Variants of a minibinder against a Sordariomycetes SSCRP protein

The target is an SSCRP protein from the Sordariomycetes fungi, and the sequence used here may be just one domain of it.

Target sequence: MFFNSIATLAIFAVGALARDSLHFVNCGEGANGNPASDSVIVFCNDDSNCHFNPAPSNYCVVSSGGTLTTWERSGDCTFTTGVRVNWSIRTDARNQPDFSTVGSAGNGAQNFSCMKDNSPVMYVDSFGQACKSIYYCF

The starting minibinder, 63 residues long: QFSVEEYLEKQAKRFQSGEVSAADLGKEVAKVYKDYYDKGELTPKESAQFRRFLFELAQAADQ

The two are predicted to dock like this:
């Protein structure tokens, strides 16, 4: 059995429907010569426009000082706006195919389903580090 | 010249017509996306289009 929905067709046929996203991002390679490395949650109000170094209100530092977090757990982060995001990524997510559904997140108003990303560079931070999307959520 | 919009529209029609399952199409599209991404041939918008399409297929496959 499969679904053939108008919402699915509209999404594929029109790029005009901007969609909020969360990205779970690692900047740098960790303490291995990258003391400015960190792990952040980035909120994008339009996922197609999510390739900049985000404003401080649009990212939330989960780990810093050269340490990259283990995303494959449950956690939370409170943005400077006061918005709290909680997440849960399955412990075996690193072993799943890219673009598998591997978890969920929420911000108190919206629930997100999270996918394993293929580690694309989204942006370069103010330290010149590549910031790679490890998971993304809609 | 490859158009991400035209490619994904064609794949949506294949899924909607029942020609292919969400799971099988997801594998197919993920391969195409990875190939173009690895060559550096996608804009940020095109990458986002692929990511959203793959998300929708994964949701459909999980039913």
């Amino acid at each position: 059995m499969f679904f053939n929905s108008i919402a699915t067709l509209a999404i594929f046929a029109v790029g005009a429907l901007a969609r909020d996203s969360l990205h779970f991002v690692n900047c740098g390679e960790g303490a291995n010569g990258n003391p400015a490395s960190d792990s952040v949650i980035v909120f994008c109000n339009d996922d197609s426009n999510c390739h900049f170094n985000p404003a401080p209100s649009n990212y939330c530092v989960v780990s810093s000082g050269g340490t990259l977090t283990t995303w494959e757990r449950s956690g939370d982060c409170t943005f400077t706006t006061g918005v709290r995001v909680n997440w849960s990524i399955r412990t075996d997510a690193r072993n799943q195919p890219d673009f598998s559904t591997v978890g969920s997140a929420g911000n108190g108003a919206q629930n997100f389903s999270c996918m394993k990303d293929n580690s694309p560079v989204m942006y370069v931070d103010s330290f010149g580090q590549a910031c790679k999307s490890i998971y993304y959520c809609f | 010249q490859f158009s991400v919009e035209e490619y994904l529209e064609k794949q949506a029609k294949r899924f909607q017509s029942g020609e292919v399952s969400a799971a099988d199409l997801g594998k197919e599209v993920a391969k195409v996306y990875k190939d173009y991404y690895d060559k550096g041939e996608l804009t940020p918008k095109e990458s986002a289009q692929f990511r959203r399409f793959l998300f929708e297929l994964a949701q459909a496959a999980d039913q």

The target's site combines a hydrophobic helical stretch from T8 to G15, strands bearing S113, M115, Y136 and F138, and loops that supply R19, D47 to H51, F99 and D117 to V121. The binder faces it mainly with helix 3, assisted by helices 1 and 2. Every structure and binding outcome here comes from computation rather than experiment. Each design is made from, and compared with, the best one so far, which we call the baseline.

1. Engineered into the starting design, F55L is predicted to loosen binding greatly. Binder F55, on helix 3, rests against target S113, M115 and F138, and with leucine there the complex cannot be modelled with confidence. Leucine is still hydrophobic, so the patch probably needs the size or flat face of the ring.

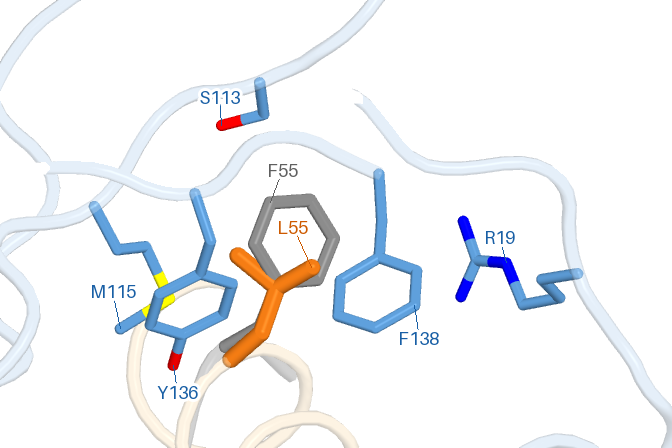
F55L beside target S113, M115 and F138, with the old side chain in gray, the new one in orange and target residues in blue. Dashes in these pictures mark polar contacts in a single prediction; a bond that most other predictions lack is treated as absent in the text.

2. With A58Y, the binder is expected to be far looser than the baseline. Binder A58, a turn beyond F55, touches target M115. Tyrosine keeps that contact and also reaches target F99 and S100, but a large ring may be hard to accommodate where a methyl group lets the helix lie close.

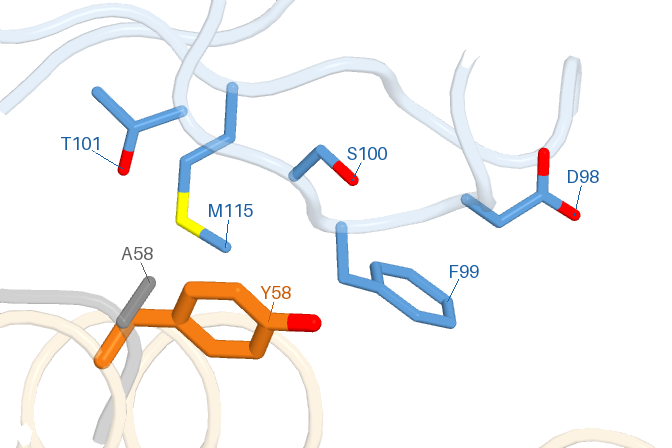
A58Y with target F99, S100 and M115.

3. Predicted binding with F55M worsens sharply. Methionine still meets target M115 and F138 but no longer S113, which also loses its hydrogen bond from binder Q59. A new contact between binder L8 and target V14 does not compensate. A flexible chain seems a poor substitute for the rigid ring.

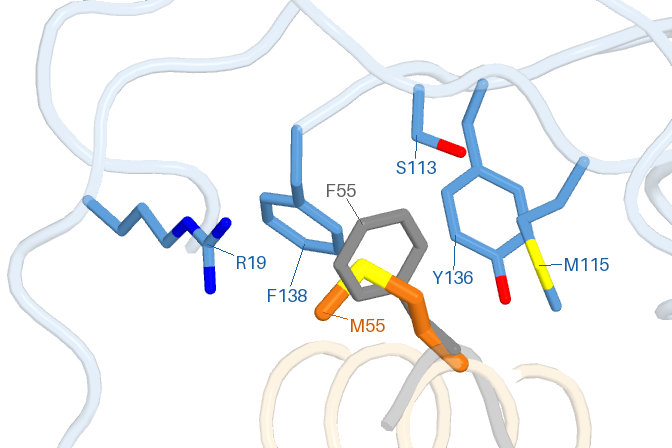
F55M with target S113, M115 and F138.

4. R51P, within helix 3, strongly disfavors modelled binding. Binder R51 lies against target Y136 and shares a backbone-mediated hydrogen bond with it, while the proline variant has no reliable placement on the target. Proline lacks an amide hydrogen and may distort the helix, besides removing the long side chain.

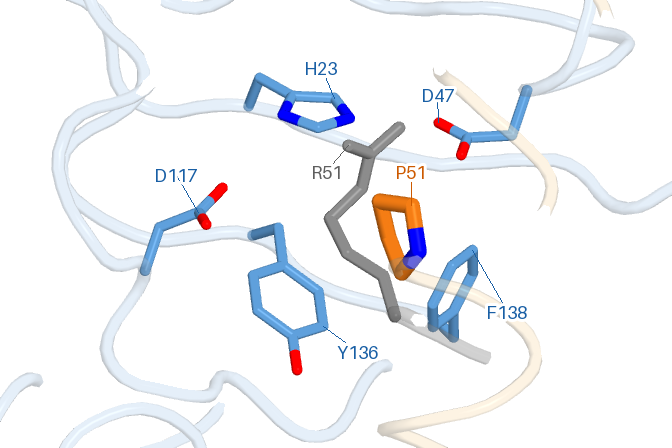
R51P with target D117, Y136 and F138.

5. The R51Y variant is predicted to bind much less strongly than the baseline. Tyrosine retains the interactions with target Y136, adds contacts with H23, F99 and F138, and hydrogen bonds to D117. However, the binder shifts, bringing its Y37 to target H51 and its A48 to target D47. The salt bridge from binder E56 to target R19 is lost, as is the bond from binder Q59 to target S113. The ring apparently fits at the expense of the wider interface.

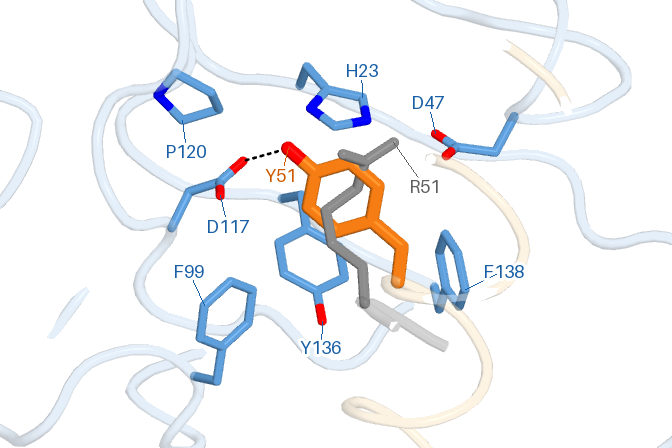
R51Y among target H23, F99, D117, Y136 and F138.

6. F55T comes out as a large reduction in computed affinity. The ring that covered target S113, M115 and F138 is gone, and no convincing bound arrangement emerges. Threonine is probably too short and polar for this patch, and its branched side chain is also unfavorable in helices.

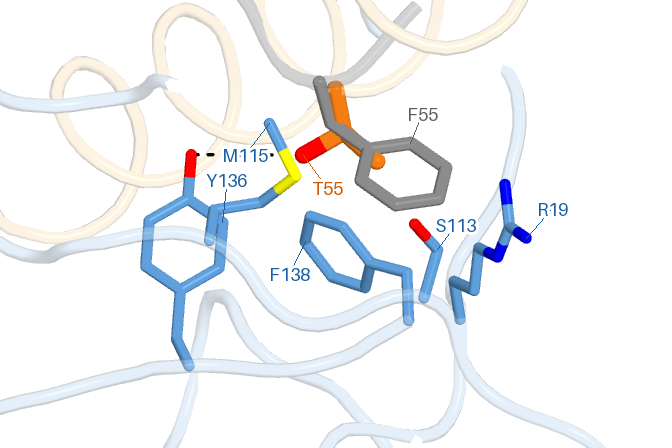
F55T with target S113, M115 and F138.

7. Introduced into the baseline, L54G loosens predicted binding. Binder L54, on helix 3, leans on target F99, whereas glycine only grazes F99 and Y136. Helix 2 picks up contacts with target P97, D98 and N118, but helix 3 loses interactions with L17, R19 and S113. Both the missing hydrophobic bulk and a more flexible helix could contribute.

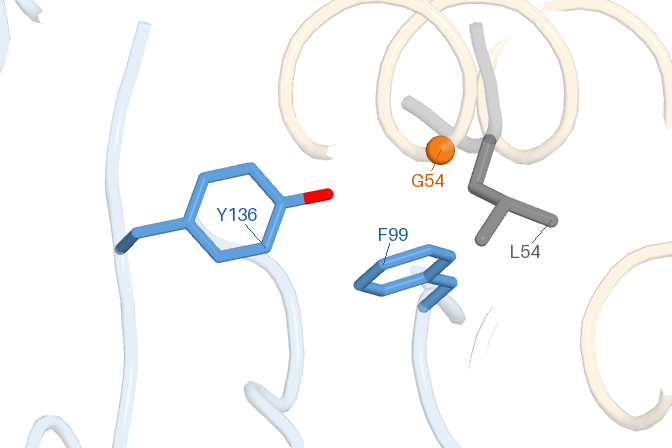
L54G with target F99 and Y136.

8. With Y33H, we expect a looser binder than the baseline. Either ring at this helix 2 position contacts target F99, and histidine adds a hydrogen bond to target N118, while binder E5 gains a contact with target V14. The contacts do not explain the decline, though the smaller, more polar ring may cover F99 less well.

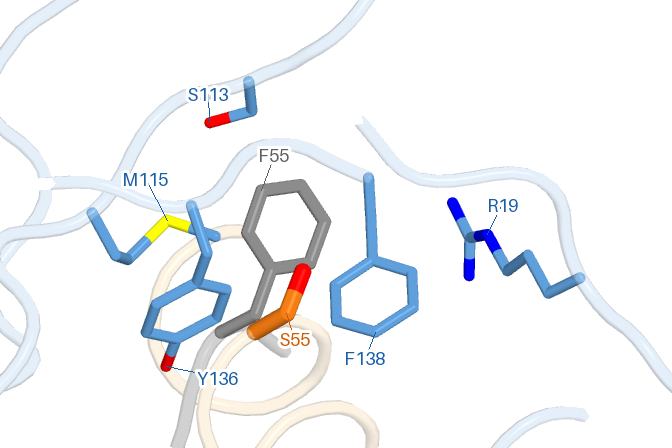
Y33H with target F99 and N118.

9. Modelled binding with F55S falls steeply. No trustworthy complex is obtained, so there are no new contacts to inspect. Serine presumably leaves bare most of the surface that phenylalanine covered on target M115 and F138.

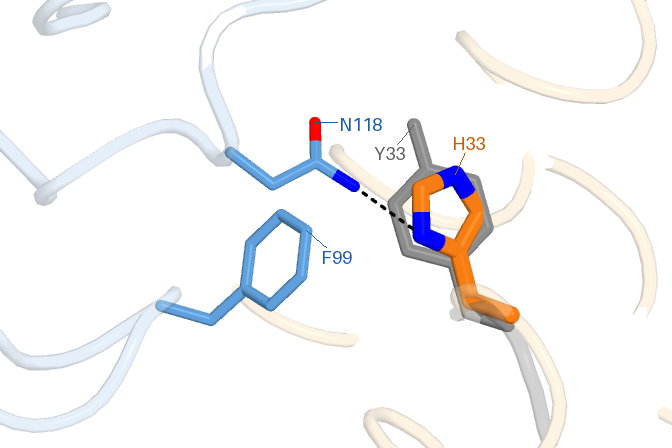
Correction of order: F55S is the eighth design and Y33H the ninth, each compared with the unchanged starting design.

10. F55D, in the binding face of helix 3, heavily disfavors predicted binding. Again the binder cannot be placed with confidence. Aspartate removes the ring and would put a charge against hydrophobic target M115 and F138, where shedding its water is likely to be costly.

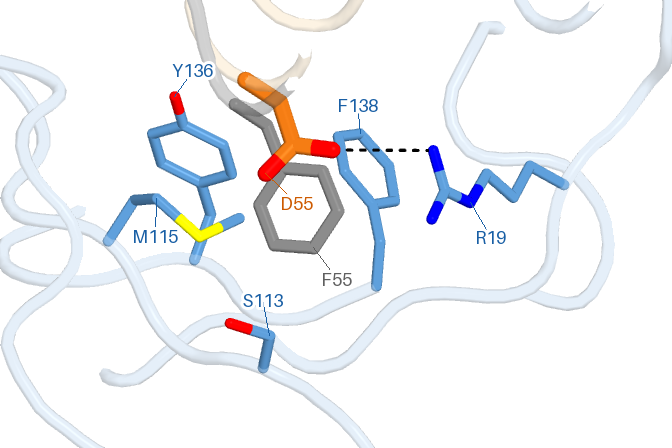
F55D with target S113, M115 and F138.

11. The Q16E variant is predicted to bind more strongly, and it becomes the baseline. On helix 1, glutamine touches target L9, while glutamate touches T8 instead. Binder K45 also gains a contact with target S48. The new charge forms no salt bridge with the target, so the reason for the gain is unclear.

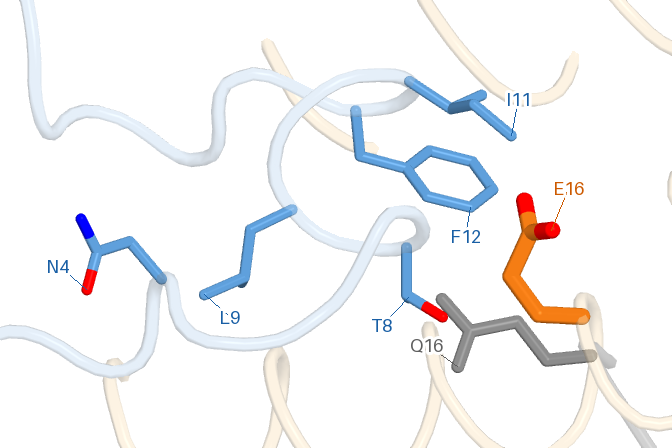
Q16E with target T8, L9, I11 and F12.

12. P44Y enhances computed affinity and is carried forward with Q16E. Proline, near the start of helix 3, meets only target H51. Tyrosine spreads across target S48, C50, H51 and M122 and hydrogen bonds to the C50 backbone, while binder K45 leaves S48. The ring probably fills space that proline could not reach, with the hydrogen bond helping to hold it there.

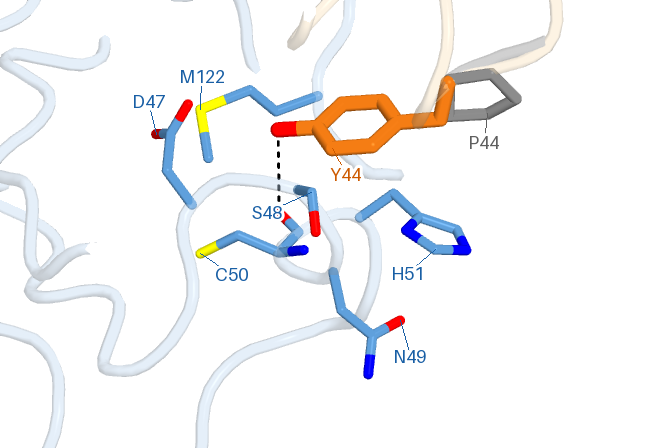
P44Y with target S48, C50, H51 and M122.

13. Built into this baseline, A48S is predicted to weaken binding greatly. Binder A48, on helix 3, sits against target S48. Serine keeps that contact and hydrogen bonds to target D47 and the backbone of target S48. Meanwhile, binder R51 swaps a salt bridge it now has with target D117 for one with D47 and leaves target F99, and binder D62 loses its bond to target T101. The new polar network seems to draw R51 out of a more useful position.

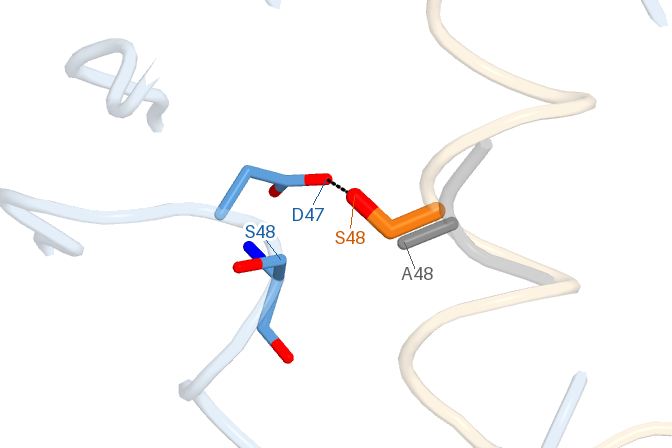
A48S with target D47 and S48.

14. With R51V, the binder is expected to be much looser than the baseline. Arginine here lies along target F99 and Y136 and pairs with D117, while the valine variant yields no dependable complex. Valine has neither the reach nor the charge, and the proline and tyrosine results also suggest that a long, flexible, positive side chain matters.

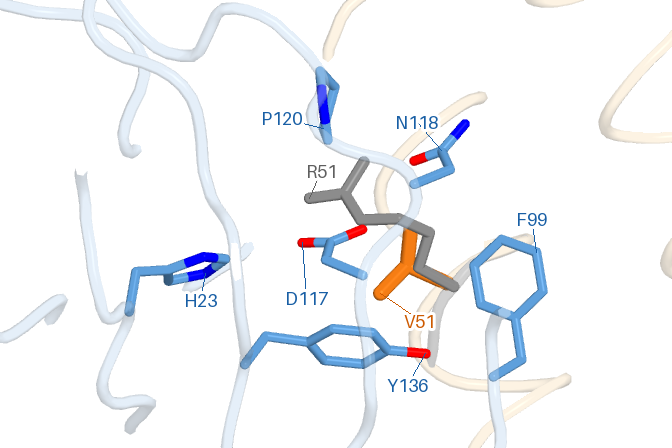
R51V laid onto the earlier design's pose, with target F99, D117 and Y136.

15. Predicted binding with K34L improves, and the mutation joins Q16E and P44Y in the baseline. Binder K34, on helix 2, has no persistent contact with the target. Leucine settles against target F99 and N118, and neighboring binder Y33 gains a hydrogen bond to N118. A nonpolar side chain plausibly extends the hydrophobic cover around F99.

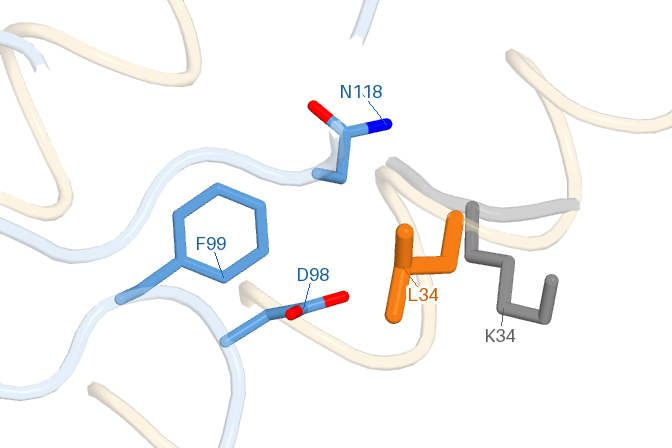
K34L with target D98, F99 and N118.

16. E56L, within helix 3, has a roughly neutral influence on modelled binding and is not kept. Glutamate touches target I11 and forms a salt bridge with target R19. Leucine makes no lasting contact, and binder R52 loses its hydrogen bond to the target L17 backbone. These polar interactions may contribute little overall, perhaps because water competes for them.

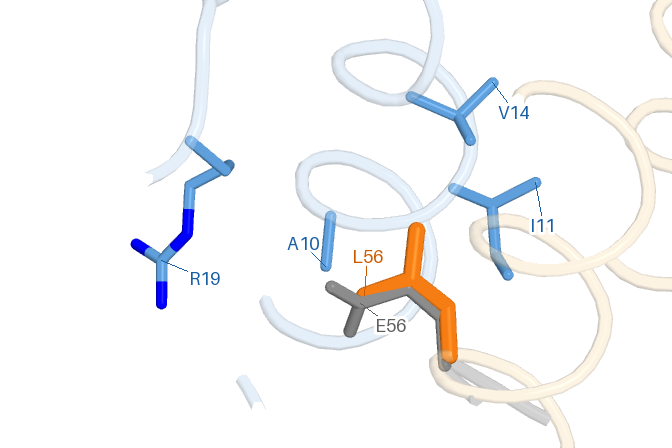
E56L with target I11, V14 and R19.

17. The E16W variant is predicted to bind about as strongly as the baseline, so glutamate stays. Tryptophan trades the contact with target T8 for one with L9, which the original glutamine also touched. That such different side chains fare alike suggests that neither the negative charge nor the T8 contact is essential.

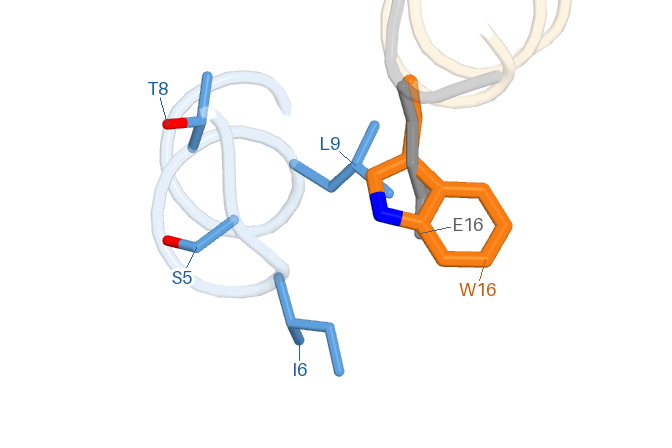
E16W with target T8 and L9.

The best design carries Q16E, P44Y and K34L. It is predicted to bind far better than the start, and its interface is modelled with confidence.

Final sequence: QFSVEEYLEKQAKRFESGEVSAADLGKEVAKVYLDYYDKGELTYKESAQFRRFLFELAQAADQ

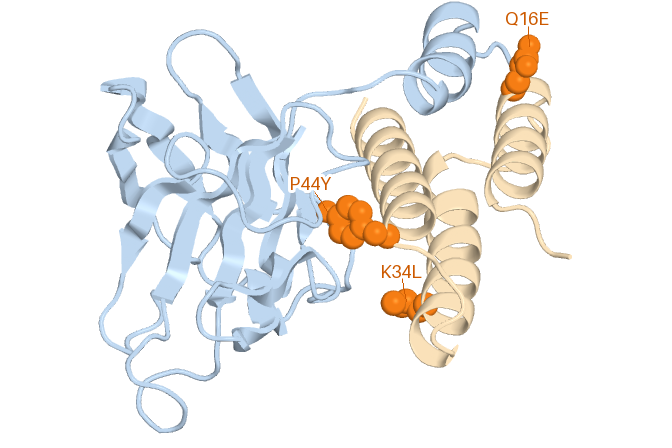
The whole final complex, with the target in pale blue, the binder in pale orange and the side chains that differ from the start as orange spheres.

The predictions favor a binder anchored by helix 3, with phenylalanine at 55 against target S113, M115 and F138, and arginine at 51 lying along target F99 and Y136 and pairing with D117. They also favor hydrophobic or aromatic cover for target F99 from binder Y33, L34 and L54, and a tyrosine at 44 reaching the target loop from S48 to H51. There is more freedom at binder position 16, where glutamate outperforms glutamine and tryptophan does about as well as glutamate, and at 56, where leucine can replace the salt-bridging glutamate.

On the binder, the predictions argue against aliphatic or polar replacements for F55, proline, valine or tyrosine at 51, glycine at 54 and histidine at 33. Alanine is preferred to serine at 48 and to tyrosine at 58. At both positions the extra contacts come with much weaker predicted binding, so a new contact needs to be judged by its effect on the whole interface.